# A nanobody against a DUF3293 domain-containing protein

Target, a DUF3293 domain-containing protein from Rhodocyclales: MVKTSELEVAYKATTYRVYLSGGICDLRIGQACEALRCWLETADCEQFSIITAYNPGSQPTDEAINAERQAQLECELLEGNYEPYAGQNVPDSDAWPVEESCFVPDLGPEDACALAEDYGQNAVISGGADGVPHLVWIEASEK

Starting nanobody: QVQLVESGGGLVQPGRSLRLSCAASGYTIGYFKMAWYRQAPGKQRELVASIGVSGRTRYADSVKGRFTISRDNGKNTVYLQMNSLKPEDTAVYYCNVFALGYWGQGTQVTVSS

Folding the sequences together gives this model.
């Protein structure tokens, strides 16, 4: 997996939109979202992650393939007894594609990275009960 | 459309090795997490090994150290190298696009003296 300053800038210049039962939460890395914090408190949720299977290695990939990859990730999350919610990663710039994503309550950063690595991703978003999302880079694991 | 064809099974003595292959067509497996499952008579299908897009592998405890999953994206093929085979490894082995409904017909592995 690859960490670059260009990717970091792009990931930080993105709105992480999450579709929750109480409405839409638009998240930005490093910024508290009061609606999300309240949702997490009501759900007794102390951690969350946002992950996607879209565009592995940050390489644009055909939409039909991305959709099927995202379905694979969603099925894996359900098999792990998680309750994924729909989301979208919406970049500020047209230079980067919009990606479907999963908001996953109770999924911690280590497990999120392990899952996302299997789908060729560079990073995930994770946060705690305070509703502040953080960028977490995936370290390559042993093969 | 999508086809997964397993091969390489057979009857072998305990302690021997087999290499299973799963050739895919109509589907580019390099984009997907792939897996081998097995099903012994009277038992539920169980996950044996998986390989992610990045090459990360995972194994059931019962096969760790003996089995190796790999893939060759250029040949659109997934492999399962099975060493030190035991009678309890006897099963029909299936490859699968992990968590999705694309299955092959399977290949029989029988380990018997």
């Amino acid at each position: 997996m690859v960490k670059t300053s260009e990717l970091e800038v792009a990931y930080k210049a993105t709105t992480y939109r999450v579709y929750l039962s109480g409405g839409i939460c638009d998240l930005r890395i490093g910024q508290a979202c009061e609606a999300l914090r309240c949702w997490l408190e009501t759900a007794d949720c102390e951690q969350f992650s946002i992950i996607t299977a879209y565009n592995p290695g940050s390489q644009p990939t055909d939409e039909a393939i991305n959709a099927e990859r995202q379905a694979q990730l969603e099925c894996e999350l359900l098999e792990g007894n998680y309750e994924p919610y729909a989301g979208q990663n919406v970049p500020d710039s047209d230079a980067w594609p919009v990606e479907e994503s999963c908001f996953v309550p109770d999924l911690g950063p280590e497990d999120a990275c392990a899952l996302a690595e299997d789908y060729g991703q560079n990073a995930v978003i994770s946060g705690g009960a305070d509703g502040v999302p953080h960028l977490v880079w995936i370290e390559a694991s042993e093969k | 459309q999508v086809q997964l064809v397993e091969s390489g099974g057979g009857l072998v003595q305990p302690g021997r090795s087999l290499r299973l292959s799963c050739a895919a067509s109509g589907y580019t497996i390099g984009y997907f997490k792939m897996a081998w499952y097995r099903q012994a008579p009277g038992k539920q299908r169980e996950l044996v090994a998986s390989i992610g897009v990045s090459g990360r592998t995972r194994y059931a405890d019962s096969v760790k150290g003996r089995f190796t999953i790999s893939r060759d994206n250029g040949k659109n093929t997934v492999y399962l190298q099975m060493n030190s085979l035991k009678p309890e490894d006897t099963a029909v082995y299936y490859c699968n696009v992990f968590a999705l409904g694309y299955w092959g017909q399977g290949t029989q592995v029988t380990v018997s003296s």

The site was a largely acidic surface built from two helical stretches of the target. One presented Ile65, Glu68, Arg69, Gln72, Cys75, Glu76 and Glu79. The other presented Ala114, Glu117, Asp118 and Tyr119, with the loop residues Pro56 and Gly120 nearby.

In the starting nanobody, CDR1 laid Tyr31 and Phe32 along the first helix, while its Lys33 linked the two helices through salt bridges to target Glu76 and Asp118. CDR2 covered the region around Asp118, and CDR3 met the first helix from Glu68 to Glu76. Residues are numbered sequentially along each chain, without an antibody numbering scheme. All the complexes were computed models, and every binding outcome was a prediction drawn from them rather than a measurement.

## CDR1 and its neighbouring loops across the two helices

The first trial, Phe32→Met in CDR1, was predicted to bind more tightly than the starting design. Methionine lay against the same target residues as the ring had: Glu68, Arg69 and Gln72. The differences appeared elsewhere. Binder Val53 reached target Pro56, and binder Arg56 gained contact with Glu117 and a hydrogen bond to the Glu142 backbone, while binder Tyr27, Tyr31 and Ser54 each gave up an interaction. A flexible side chain may have let the loops settle differently. This variant became the baseline, the best design so far and the one on which further swaps were made.

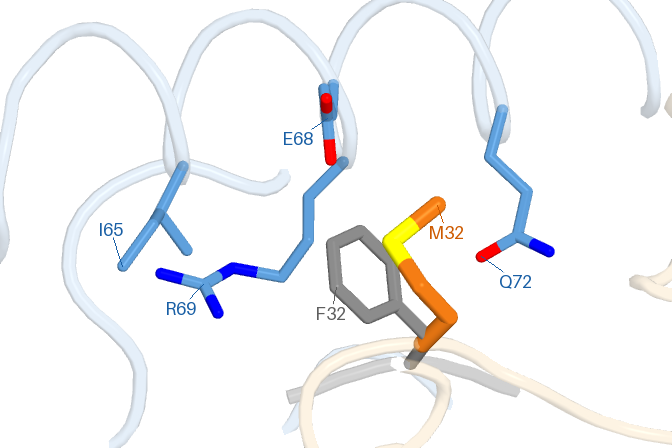
Phe32→Met, with the old side chain in gray, the new one in orange, and target Ile65, Glu68, Arg69 and Gln72 in blue. In every panel, a dashed line is a polar contact in that particular model; a bond that most other predictions lack is treated as absent in the text.

Trial 2 combined Tyr31→Phe, Lys33→Arg and Val53→Ile, and scored far below the baseline. Tyr31 had rested on target Ile65, Lys33 had paired with Glu76 and Asp118, and Val53 had fitted against Pro56, Arg69 and Tyr119. Each swap was chemically conservative, yet the variant could not be placed reliably on the target. With no new contacts to read, the loss could not be assigned to any one of them.

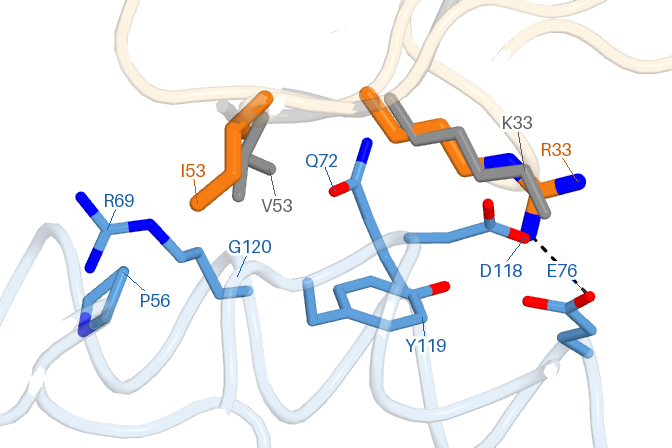
Val53→Ile and Lys33→Arg among target residues including Pro56, Glu76, Asp118 and Tyr119.

Lys33→Asn, alone in trial 3, was predicted to be severely damaging. Lysine's long, positively charged side chain had reached target carboxylates on both helices, while its backbone bonded to Gln72. Asparagine is shorter and neutral, so it probably could not maintain that link, although the model gave no dependable arrangement in which to check.

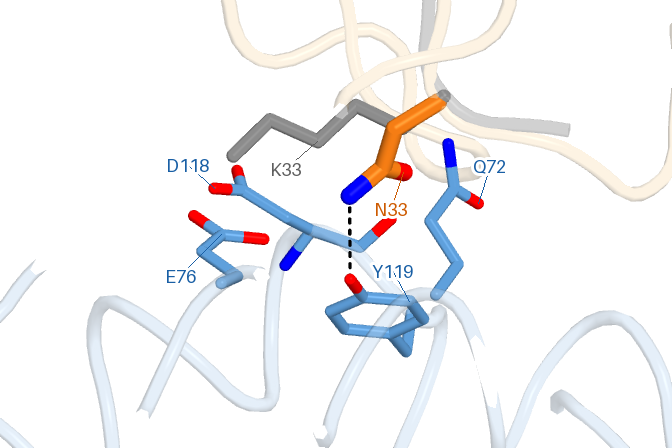
Lys33→Asn beside target Gln72, Glu76, Asp118 and Tyr119.

With Tyr27→Phe, Ser54→Phe and Ala99→Ser, trial 4 gave a much poorer predicted binder. In the baseline, Tyr27 only grazed target Glu68, Ser54 sat lightly near Pro56, Gly120 and Lys143, and Ala99 leaned on Cys75. The variant's binding mode was uncertain. A bulky ring at 54 or a hydroxyl at 99 could have been unwelcome, but those sparse contacts did not explain so large a drop.

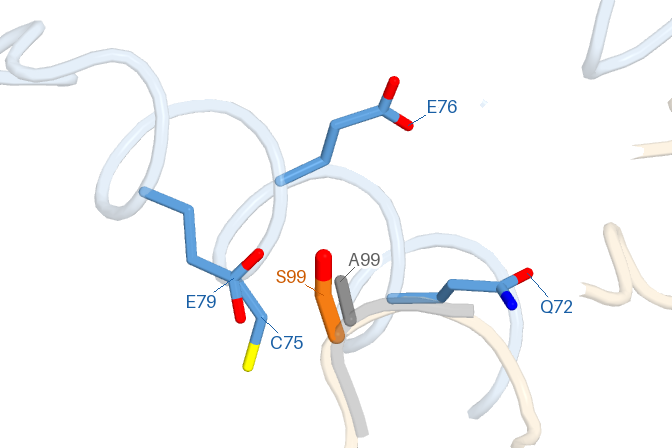
Ala99→Ser near target Gln72, Cys75, Glu76 and Glu79.

Trial 5 made Lys33→Arg by itself, and the variant was expected to be a far weaker binder. The positive charge that had served target Glu76 and Asp118 was retained, yet no convincing complex emerged. Charge alone was therefore not enough in this baseline. Perhaps the surrounding loops could not accommodate the larger, flat guanidinium group. This swap could also have been enough to account for trial 2.

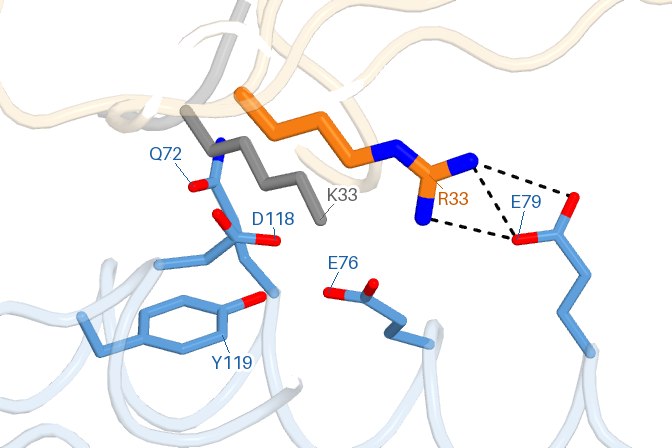
Lys33→Arg with target Gln72, Glu76, Glu79, Asp118 and Tyr119.

## CDR3 near Gln72 and CDR2 near Asp118

In trial 6, Val97→Ala in CDR3 scored far below the baseline. Both side chains merely brushed target Gln72, but their neighbours were affected. Binder Phe98 exchanged its backbone hydrogen bond to Gln72 for a packing contact, Ala99 left Cys75, and Leu100 left Gln72. A new contact between binder Lys33 and target Tyr119 did not make up for this. Valine seemed to act indirectly, its branched side chain supporting the shape of the loop.

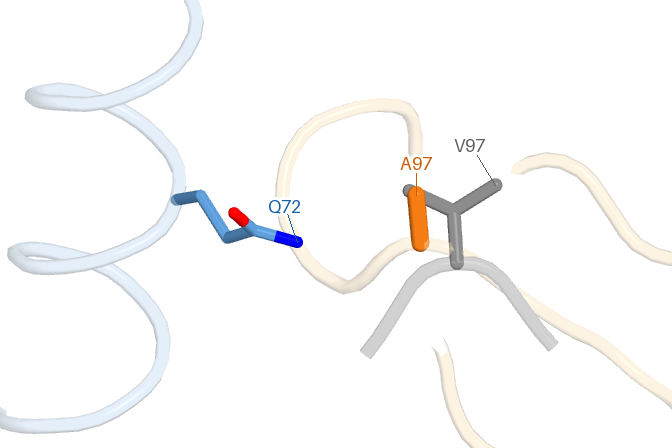
Val97→Ala next to target Gln72.

Lys33→Arg, Val53→Ile and Gly101→Asn came together in trial 7 and were predicted to be highly damaging. Gly101 had made no consistent contact with the target, although a glycine can matter for the backbone angles it permits. The variant had no trustworthy placement. Since Arg33 alone had already been costly in this baseline, the result said little about the other two swaps.

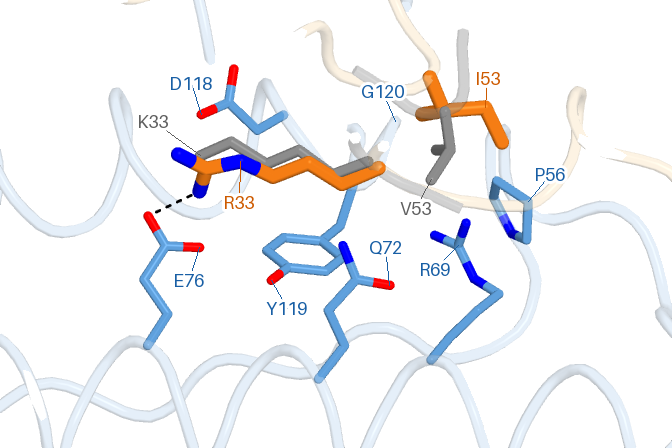
Val53→Ile and Lys33→Arg facing target residues including Pro56, Arg69, Glu76 and Asp118.

Trial 8 paired Met32→Phe with Val53→Tyr and yielded a better predicted binder. The restored Phe32 covered target Glu68, Arg69 and Gln72 as before. Tyr53 kept valine's contacts with Pro56 and Tyr119 and its main-chain hydrogen bond with Asp118, but touched Gly120 in place of Arg69. Binder Ser54 and Tyr102 regained hydrogen bonds to the Glu117 backbone and to Glu68, respectively, while binder Arg56 lost its bond to Glu142 and Arg58 its packing against Asp118.

This design differed from the start only at position 53, so its advantage over the start could be credited to tyrosine. The broad ring plausibly covered the Pro56, Tyr119 and Gly120 patch better than valine could. Phe32 and Tyr53 were carried forward in the new baseline.

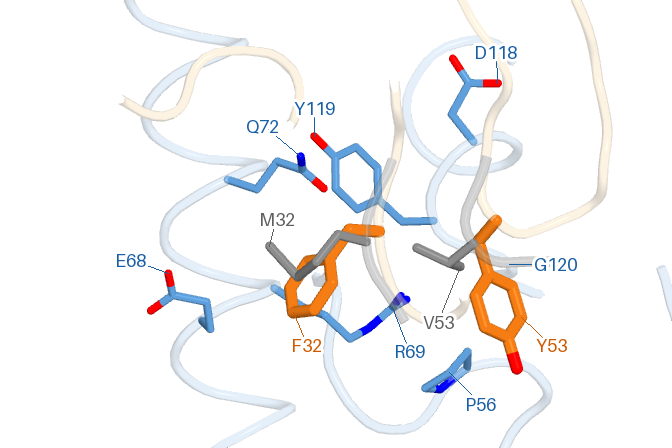
Val53→Tyr and Met32→Phe against target residues including Pro56, Glu68, Gln72, Tyr119 and Gly120.

The trial 9 variant, carrying Lys33→Arg, Ser54→Arg and Ala99→Gly, was predicted to bind more tightly than that baseline. Arg33 preserved the salt bridges to target Glu76 and Asp118 and the backbone bond to Gln72. Where Ser54 had bonded to the Glu117 backbone, Arg54 formed a salt bridge with Glu117, lay against Asp118 and Gly120, and took over the main-chain pairing with Asp118 from Tyr53. Binder Arg56 also engaged Asp118, and Phe32 reached Ile65. Gly99 kept only a trace of alanine's contact with Cys75.

An extra positive charge suited this acidic patch, but no variant separated its effect from the others. Arginine at 33, so costly earlier, was now accommodated, which suggested that its fit depended on the residues around it. All three swaps entered the baseline.

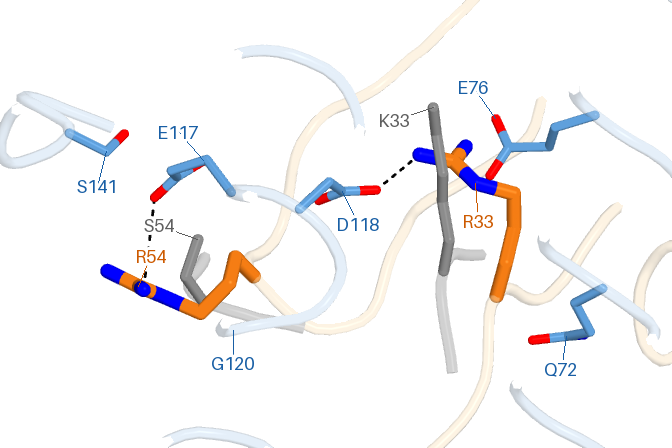
Lys33→Arg and Ser54→Arg with target Gln72, Glu76, Glu117, Asp118, Gly120 and Ser141.

## Along the glutamates of the site

Trial 10 introduced Arg58→Lys, Phe98→Trp and Tyr102→Phe, and was expected to be a much weaker binder. Arg58 had by now paired with target Glu76, and lysine kept that bridge while adding one to Glu79. Trp98 retained the backbone bond to Gln72, though its packing moved from Glu79 to Gln72. Phe102, lacking the hydroxyl, lost both the hydrogen bond and the packing with Glu68, and binder Leu100 came away from Gln72. A loosened CDR3 was a plausible cause, though no swap was isolated. The additional salt bridge did not rescue the design.

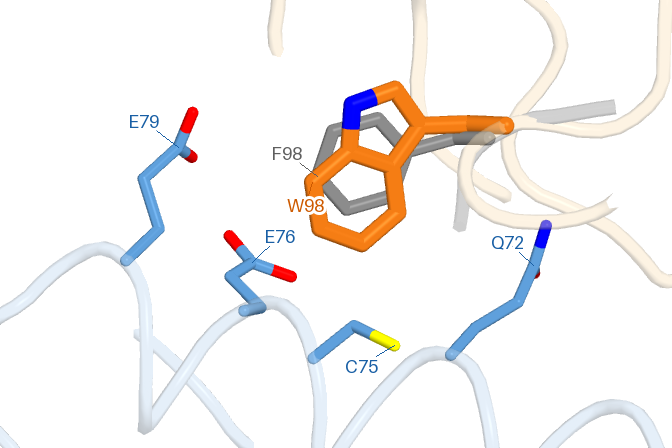
Phe98→Trp over target Gln72, Cys75, Glu76 and Glu79.

Arg54→Asn with Arg58→Tyr, in trial 11, scored far below the baseline. The two arginines had formed salt bridges with target Glu117 and Glu76, respectively, and both replacements were neutral. No reliable complex was obtained. Removing two positive charges opposite an acidic surface was a likely reason, with the share of each unknown.

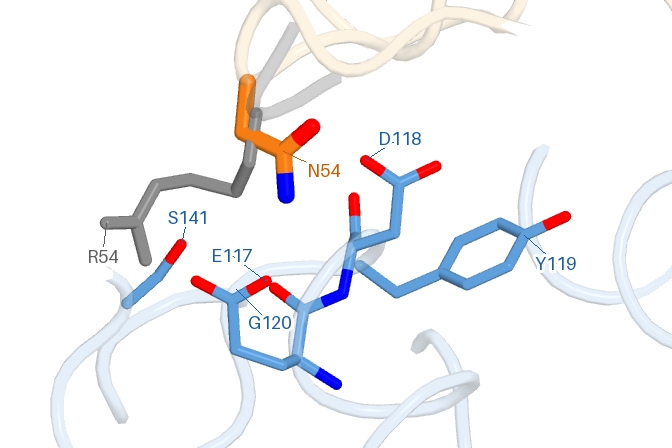
Arg54→Asn, with the variant laid onto the earlier design's pose, near target Glu117, Asp118, Tyr119, Gly120 and Ser141.

Trial 12 repeated Val97→Ala on the current baseline, and the variant was predicted to bind far more weakly. Position 97 again did little more than skim target Gln72 with either side chain. This time binder Tyr102 lost its hold on Glu68 and Arg54 lost its bridge to Glu117, although Tyr53 recovered the main-chain bond with Asp118. Losses away from the swapped residue in two backgrounds strengthened the case for valine as a structural support.

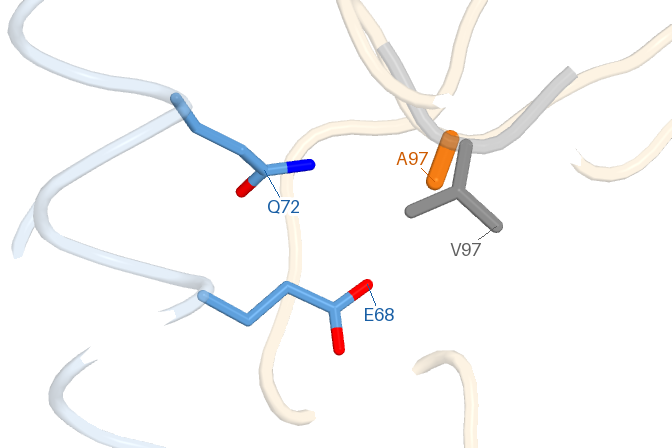
Val97→Ala with target Glu68 and Gln72.

## The loops around Asp118, Glu68 and Gln72

A much poorer predicted binder came from Gly52→Asn and Tyr102→Leu in trial 13. Gly52 had lain just within reach of target Asp118, where an added side chain might have crowded CDR2. Leucine could not supply the hydrogen bond that Tyr102 had made to Glu68. Either change could have mattered, and the variant's position was too uncertain to distinguish them.

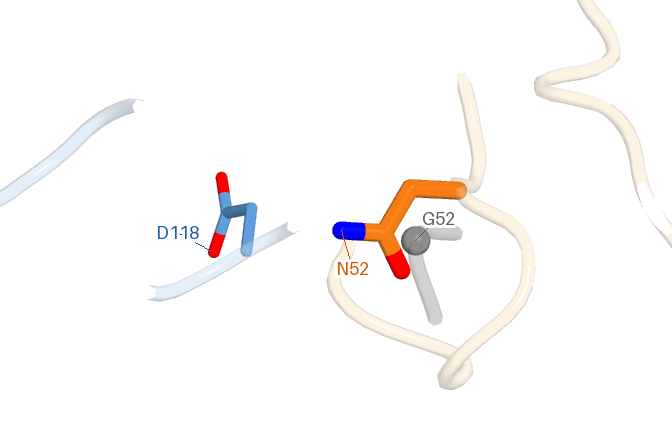
Gly52→Asn beside target Asp118.

In trial 14, the combination of Arg58→His and Leu100→Phe was predicted to be strongly damaging. Histidine, shorter and mostly uncharged, would be a poor substitute in the salt bridge to target Glu76. Leu100 had nestled against Glu68 and Gln72, where a rigid ring might not have fitted. Both explanations remained inferences, because the model did not settle on a binding mode.

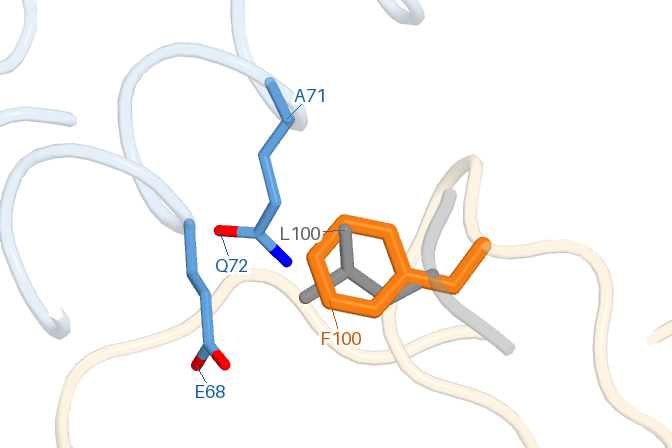
Leu100→Phe near target Glu68, Ala71 and Gln72.

Phe32→Thr, the only swap in trial 15, scored far below the baseline. The phenyl ring had spanned target Ile65, Glu68, Arg69 and Gln72, and without it the nanobody had no well-defined placement. Long polar side chains such as glutamate and arginine offer nonpolar stems to pack against. Phenylalanine and methionine could both cover them, whereas threonine was probably too short and polar.

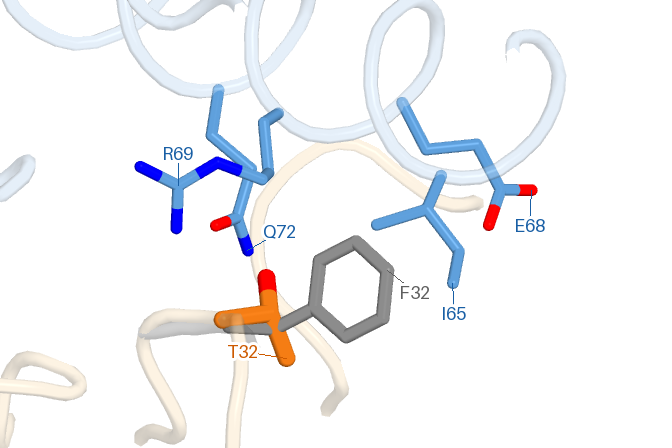
Phe32→Thr, with the variant laid onto the earlier design's pose, against target Ile65, Glu68, Arg69 and Gln72.

## The whole interface

The best design overall was the one from trial 9: QVQLVESGGGLVQPGRSLRLSCAASGYTIGYFRMAWYRQAPGKQRELVASIGYRGRTRYADSVKGRFTISRDNGKNTVYLQMNSLKPEDTAVYYCNVFGLGYWGQGTQVTVSS

It differed from the start by Lys33→Arg, Val53→Tyr, Ser54→Arg and Ala99→Gly. It was predicted to bind far more tightly than the starting nanobody, and its interface was modelled with confidence.

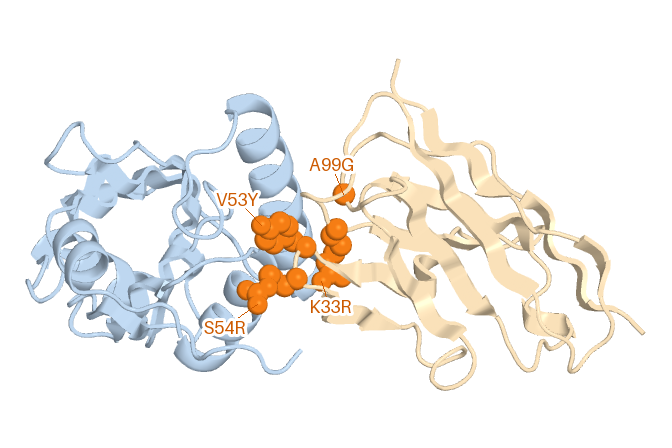
The whole final complex, with the target in pale blue, the binder in pale orange, and side chains that differ from the start as orange spheres.

The predictions favored a binder that met this target's acidic residues with long, positively charged side chains: position 33 between Glu76 and Asp118, position 54 at Glu117, and position 58 at Glu76. They also favored a large nonpolar residue at 32 against the first helix and tyrosine at 53 over target Pro56, Tyr119 and Gly120. In CDR3, the preferred designs kept Val97 as an apparent support, Phe98 and Leu100 packed around target Gln72, and Tyr102 offering its hydroxyl to Glu68.

The clearest things to avoid were asparagine at 33, threonine at 32 and alanine at 97, each predicted to be very damaging alone. Removing the charges at 54 and 58, replacing Gly52 or Tyr102, and enlarging 98 or 100 were disfavored only as parts of combined swaps. Arginine at 33 was favored only in the design that also held Phe32, Tyr53, Arg54 and Gly99, so even that conservative swap had to be judged together with the loops around it.